# Fitting a minibinder to a DUF7793 domain

A methionine in one of the target's loops lay at the heart of this site, surrounded by aromatic and aliphatic side chains from the starting binder. The target was a DUF7793 domain-containing protein from a Flavobacteriales bacterium, and the binder was an 80-residue miniprotein with three helices. All structures and binding outcomes here were predicted, and none was measured.

Target sequence: MSAQRTIETRLATIELVRPDVVVIRYHEGIQFSTDGIAEVIASCERITDDPAFGVIGVLPNDGEMDLGAMQQEHSTAGFEHRVRAHALVASDGLFKRLTEIHYAYHPQPYEIRMFTSEQEAMAWVLTVLAK

Starting binder: VSARIERIVDRMIEILGELPPHPVTGSPFANLTDESYLKFFRQVARQAIDEDPLFAGLSDEEKDALADEAAEVLLEELRQ

Modelled complex:
């Protein structure tokens, strides 16, 4: 097995687990910020050379949300066309319901799904990437 | 639930849905406790109240009381 690559960022540890699958492990107690998110995006795009890849975001079980910060204008640069599948791993509950509301307002250009285990998330991501 | 609270909650849902998409997770939300969500929902409710002309004549104390109730109603609705 080739050397496994990781990048540490303020918000998360980024791990390349396959040439085409990146895992984002968010730290506990973080607050999502424009600068922190930009760092995560850049790290994901740097850690893999593959023109198309899947992302597994493992969400923390705590943190804070601030409405003003979330509504703040910021760069819309994100994963451009390189992300084919985006899995979120989180406990069930309010996060899932709120995220469903948000997806109804913002159809995503790639497949995005929520899971309660990394194993299920990986299986789904690999299915999407094989298409 | 009063008509005023329903109006506030409906607007809160719009505000939550209109949040800018999170470029990495696709969701702007975090996985929090109910108490932390109530704190956040009170912020959302106050924005809904502050922007709505129907409530322009209310004091801050009256607006806070409506926001508290709307936040609890939204949390209960999402937990169903």

That methionine was the target's Met65. Together with Leu67, Met70, Leu94 and Leu98, it formed a hydrophobic surface that the binder covered with Phe29, Tyr37, Phe40 and their neighbours. The binder's long loop after helix 1 ran past the target's His102 and His106 and reached its strands. Each mutant was compared with the parent sequence, meaning the best design at that point.

## L19T/V24Y

Computed binding was essentially unaltered by L19T/V24Y. In the binder's loop, Thr19 still packed on the target's Met70 and Gln71, but lacked the backbone hydrogen bonds Leu19 had made to His102 and His106. Tyr24 kept Val24's contacts with the target's Val40, Ile41 and Phe79 and added Ile24, Tyr26 and Ile37. Gain and loss may have cancelled, and neither replacement was kept.

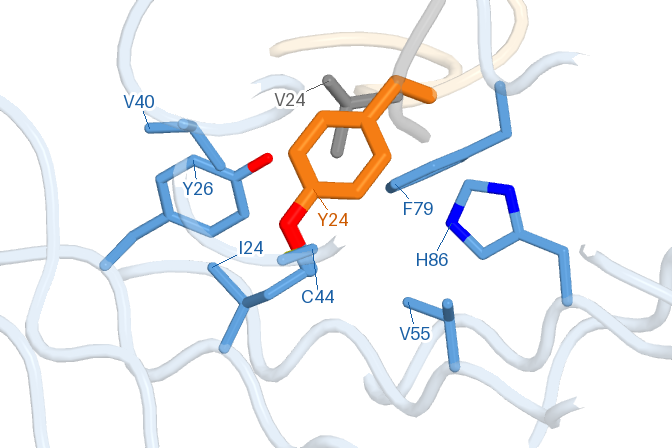
V24Y near the target's Tyr26, Val40 and Phe79, with the old side chain gray, the new one orange and target residues blue. The close-ups each come from a single predicted structure, whose polar contacts are dashed; some don't hold up in repeat predictions, and the text doesn't count them.

## L19Y

L19Y was predicted to make the binder less potent. Leucine had rested against the target's Met70 and Gln71, whereas the tyrosine mutant could not be placed reliably on the target. Since threonine had been tolerated in the previous pair, the ring may simply have been too bulky.

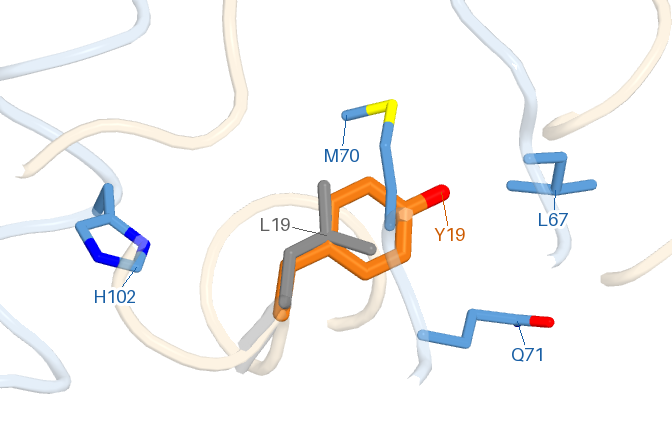
L19Y with the target's Leu67, Met70, Gln71 and His102.

## F29Q/Y37V

The F29Q/Y37V form performed on a par with the parent sequence in the predictions, and was not retained. The binder's Phe29 had touched the target's Met65, Met70, Phe95, Leu98, Thr99 and His102, while Gln29 met only Phe32. On binder helix 2, Val37 kept the target's Leu94 but gave up tyrosine's packing on Met65 and Leu98 and its hydrogen bond to the Phe95 backbone. The contacts do not explain why such losses cost so little.

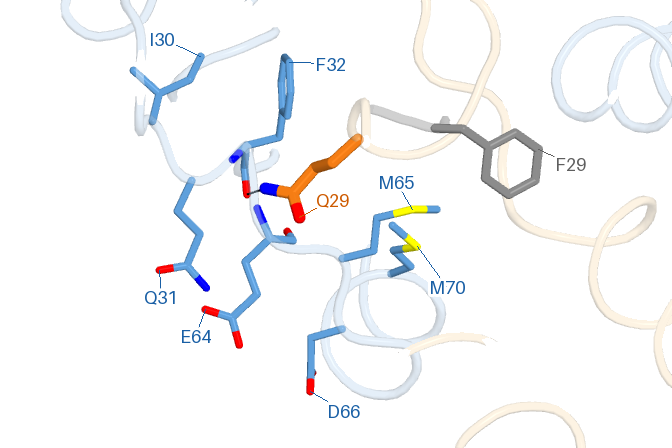
F29Q with the target's Phe32, Met65 and Met70.

## L19R/Q43N

Between the parent sequence and L19R/Q43N, the better predicted binder was the parent. The mutant had no dependable pose. Arginine put a long, charged side chain where leucine had met the target's Met70, and asparagine shortened a helix 2 residue that had hydrogen-bonded to the target's Asp66 and Leu67 backbone. Crowding at position 19 would fit the tyrosine result, but either replacement could have been responsible.

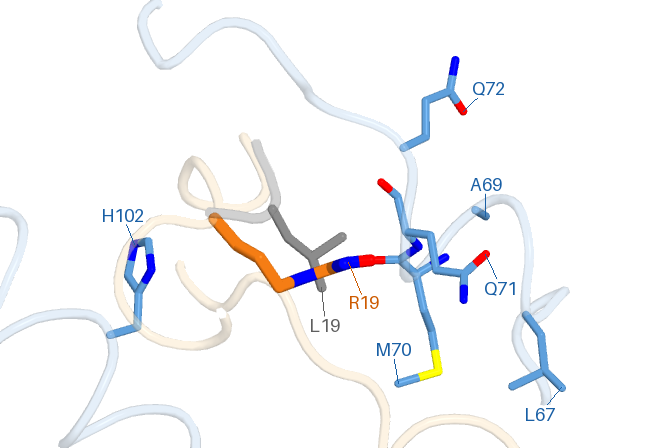
L19R with the target's Leu67, Met70, Gln71 and His102.

## L16N

Far weaker binding was computed for L16N. Leu16, in binder helix 1, had only grazed the target's Leu98 and His102, yet the mutant yielded no trustworthy complex. So little direct contact hardly accounts for the drop. Asparagine is polar and a poor helix former, so it may have unsettled the binder's own packing just before the long loop.

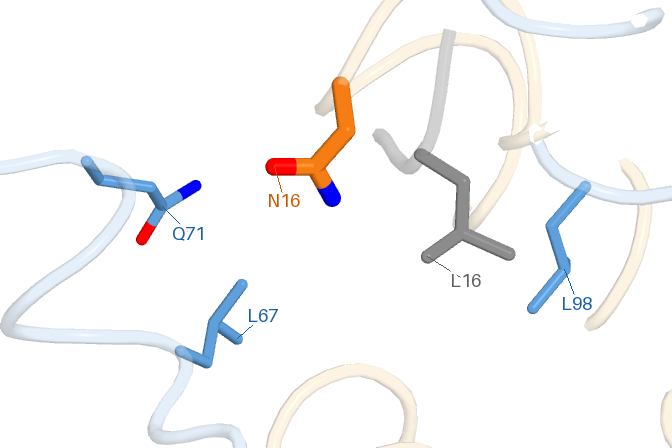
L16N laid onto the earlier design's pose, with the target's Leu67, Gln71 and Leu98.

## P23Q/F40L

P23Q/F40L left the binder neither more nor less potent in the model. Its Pro23 had packed on the target's Ile37 and Ile41, whereas Gln23 lay against Thr76 and Glu80 and made a backbone hydrogen bond to His86. On helix 2, Leu40 held the target's Leu67 and Met70 but lost phenylalanine's contact with Met65. This looked like an even trade, and the parent sequence stayed.

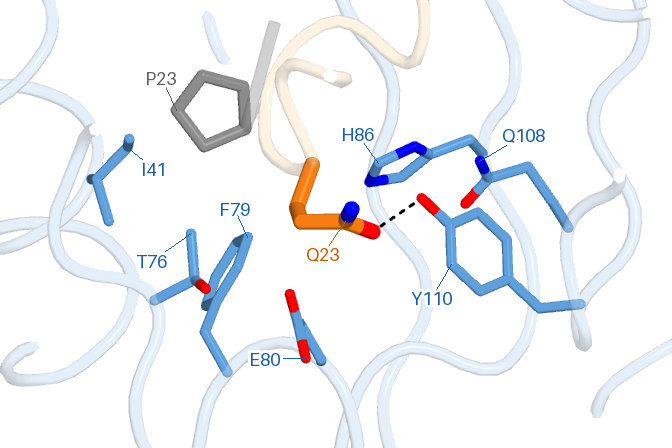
P23Q with the target's Ile41, Thr76, Glu80 and His86.

## G26A/S36R

Against the target, G26A/S36R was predicted to outperform the parent sequence. The binder's Gly26 had made only glancing contacts, but alanine's methyl group packed on the target's Tyr103 and Ile112. Ser36, on binder helix 2, had had no lasting partner. Arg36 formed salt bridges with the target's Asp62 and Glu64 and a hydrogen bond to the Gly63 backbone, a natural match for this acidic loop. Their separate contributions were not resolved, and both replacements were carried forward.

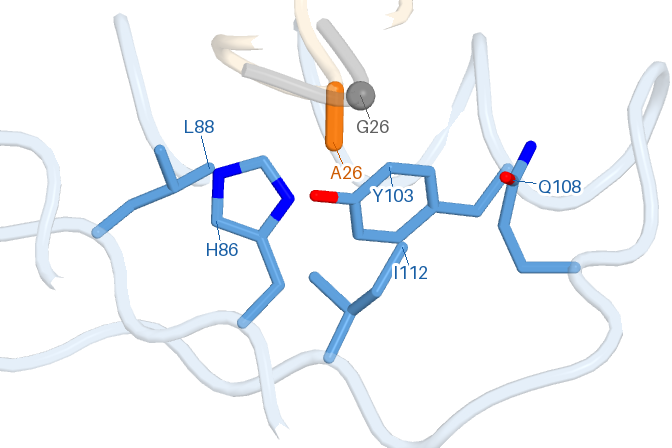
G26A with the target's His86, Leu88, Tyr103 and Ile112.

## P28W/Q43V

Of the new parent sequence and P28W/Q43V, the predictions preferred the parent. Binder Trp28 kept proline's contact with the target's Met70 and exchanged His102 for Phe32 and His74. Val43 still touched the target's Leu67 but could not make glutamine's side-chain hydrogen bonds. The binder's Val24 also lost its hold on the target's Ile41, Phe79 and His86. A displaced loop, the missing polar bonds or both may have done the damage.

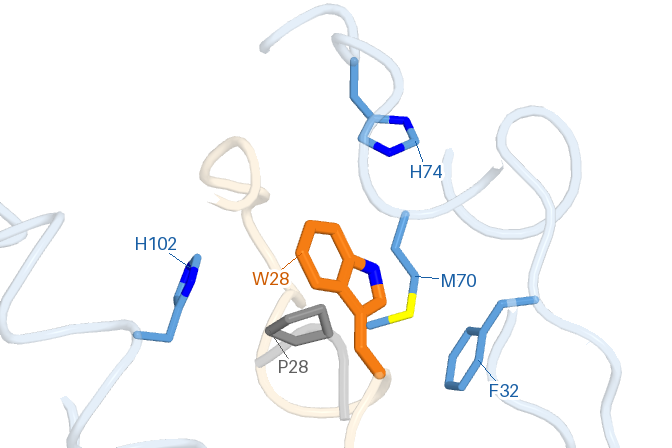
P28W with the target's Phe32, Met70, His74 and His102.

## L78M

The calculation gave about the same binding for L78M. On binder helix 3, leucine had packed on the target's Leu94, Arg97 and Leu98. Methionine kept both leucines, reached Ile101 and met Arg97 through a backbone hydrogen bond. Either hydrophobic side chain seemed to suit the patch, and Leu78 remained.

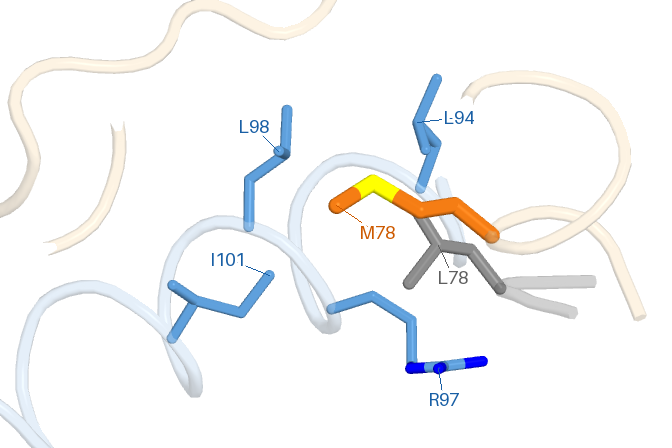
L78M with the target's Leu94, Arg97, Leu98 and Ile101.

## R79F

R79F lowered the binder's predicted potency. Its Arg79, on helix 3, had packed on the target's Leu94 and formed a salt bridge with Asp92. Phenylalanine preserved only the packing. The lost charge pair may have mattered, although binder residues 24, 26 and 31 also shed contacts.

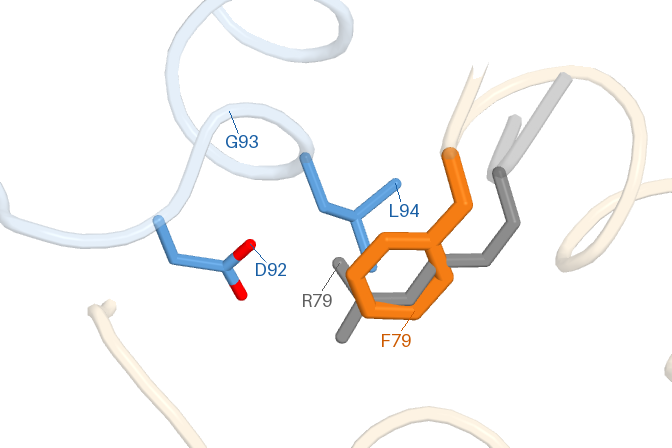
R79F with the target's Asp92, Gly93 and Leu94.

## H22N

In the predictions, the H22N form did better than the parent sequence, and took its place. The binder's His22 had packed on the target's Ile37, while Asn22 merely brushed Ile37 and Phe32. Nearby, binder Pro21 and Phe29 gained contact with the target's His102, and Pro23 with His74. The smaller residue perhaps let the loop settle differently. Arg79's salt bridge to the target's Asp92 disappeared too, so that bond was evidently dispensable here.

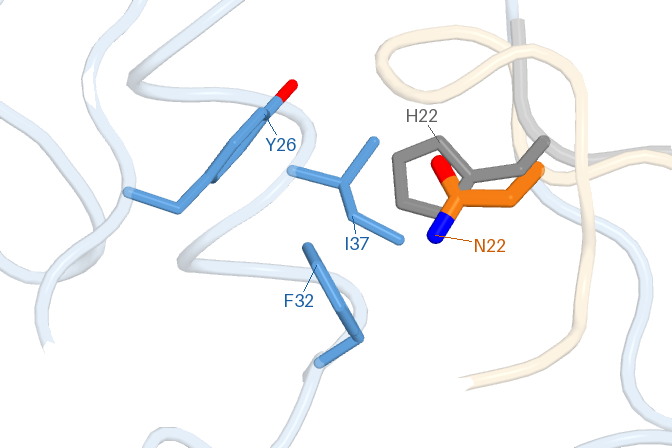
H22N with the target's Tyr26, Phe32 and Ile37.

## E18N/P21Y

Set beside E18N/P21Y, the parent sequence was the better modelled binder. Asn18, at the end of binder helix 1, packed on the target's Tyr105 as glutamate had. Tyr21 kept proline's contact with the target's His102 but exchanged His106 for Gln108. Binder Leu19, Pro23 and Phe29 each lost packing as well. This mutant alone could not show which replacement was costly.

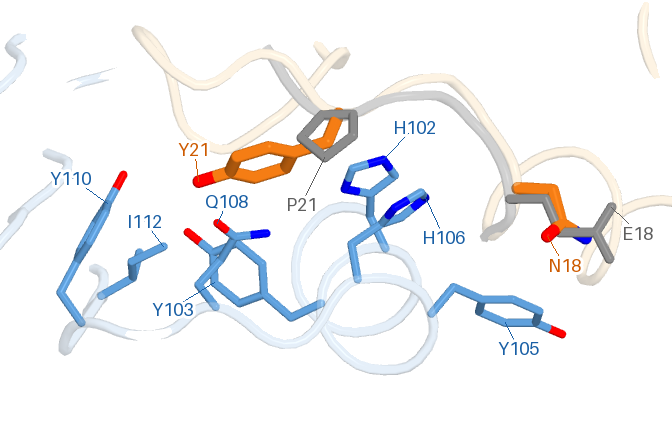
E18N/P21Y with the target's His102, Tyr105, His106 and Gln108.

## T25L

Binding was computed to weaken with T25L. The binder's Thr25 had packed on the target's Tyr26, Phe32 and Leu59, and leucine, though larger, lost Leu59. The loop made new backbone hydrogen bonds to the target's His86 and Tyr103, but its Leu19 and Pro21 lost contacts with His102. Compact threonine probably fitted this stretch better.

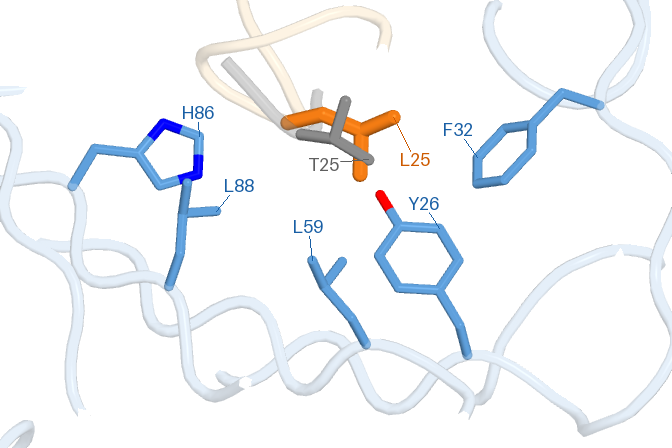
T25L with the target's Tyr26, Phe32 and Leu59.

## P21Y

P21Y by itself made the binder more potent in the model, and was carried forward. Tyr21 retained proline's packing on the target's His102 and His106, added Gln108 and hydrogen-bonded to Tyr110. A ring tipped with a hydroxyl plausibly suited this aromatic, polar corner. Binder Pro23 also took over from Val24 the backbone bond to the target's His86. Since E18N/P21Y came from the same parent sequence, its setback pointed to E18N, at least in that combination.

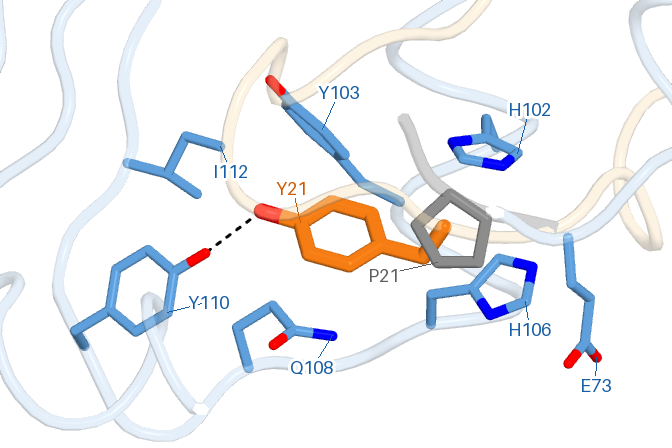
P21Y with the target's His102, His106, Gln108 and Tyr110.

## V24G

The V24G form was predicted to perform far worse than the parent sequence. The binder's Val24 had packed among the target's Ile37, Val40, Ile41 and Phe79. Glycine lost all of this, leaving only backbone hydrogen bonds to Tyr26 and His86. With tyrosine tolerated earlier alongside L19T, the pocket seemed to need filling more than it needed valine in particular. Glycine may also have loosened the loop.

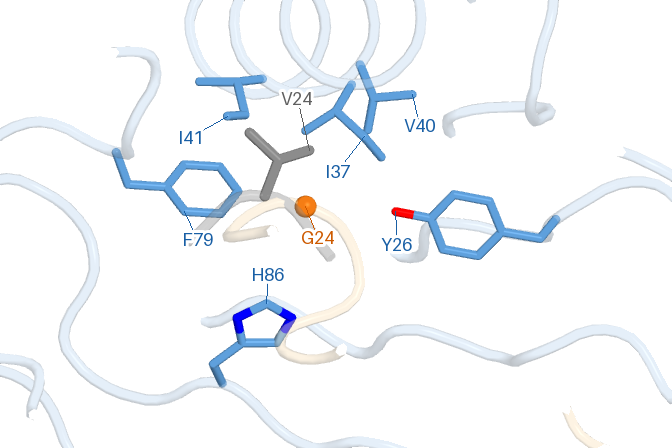
V24G with the target's Ile37, Val40, Ile41 and Phe79.

## P23V

Of the parent sequence and P23V, the parent was by far the better predicted binder. Its Pro23 had packed on the target's Thr76 and Glu80, with a backbone hydrogen bond to His86. Val23 lay instead against the target's Phe32 and Met70, and binder Tyr21 lost His102, suggesting a repositioned loop. Glutamine had been tolerated in an earlier pair, so valine's branching close to the backbone may have been the trouble.

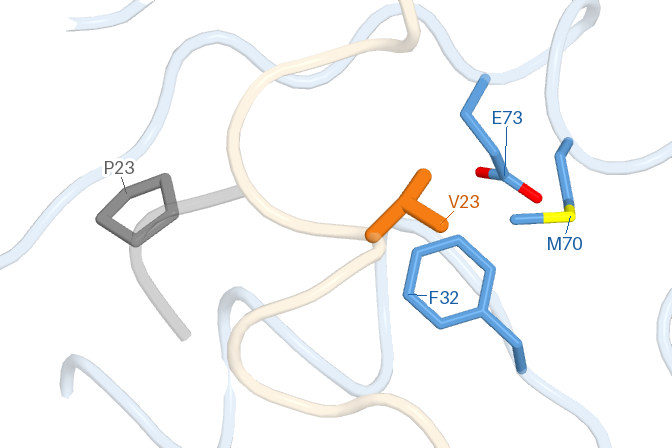
P23V with the target's Phe32, Met70 and Glu73, the old binder laid onto the new pose.

## The resulting design

The best design carried P21Y/H22N/G26A/S36R. It was predicted to bind far better than the starting binder, with a confidently modelled interface.

Final binder: VSARIERIVDRMIEILGELPYNPVTASPFANLTDERYLKFFRQVARQAIDEDPLFAGLSDEEKDALADEAAEVLLEELRQ

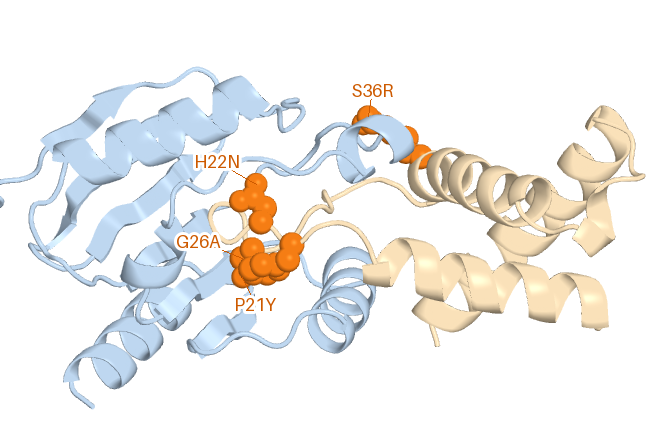
The whole final complex, with the target pale blue, the binder pale orange and side chains that differ from the start as orange spheres.

## What this target wants

The predictions favored a well-seated binder loop. It needed a side chain at 24 to fill the pocket formed by the target's Ile37, Val40, Ile41 and Phe79, and it gained from tyrosine at 21 reaching the target's Tyr110. Around these, the preferred residues were modest in size: Leu19, Asn22, Pro23 and Thr25. Ala26 against the target's Ile112 and Arg36 against its Asp62 and Glu64 were favored as a pair.

Binder Phe29, Tyr37, Phe40 and Leu78 covered the target's hydrophobic surface from Met65 to Leu98, but tolerated the replacements tried. Binder Leu16 proved far more sensitive despite its scant contact, and Glu18, Gln43 and Arg79 seemed worth keeping.

The predictions argued most strongly against asparagine at binder position 16, valine at 23 and glycine at 24. They also disfavored tyrosine at 19, leucine at 25 and phenylalanine at 79, with less certain warnings against arginine at 19 and tryptophan at 28, each tried only in a pair.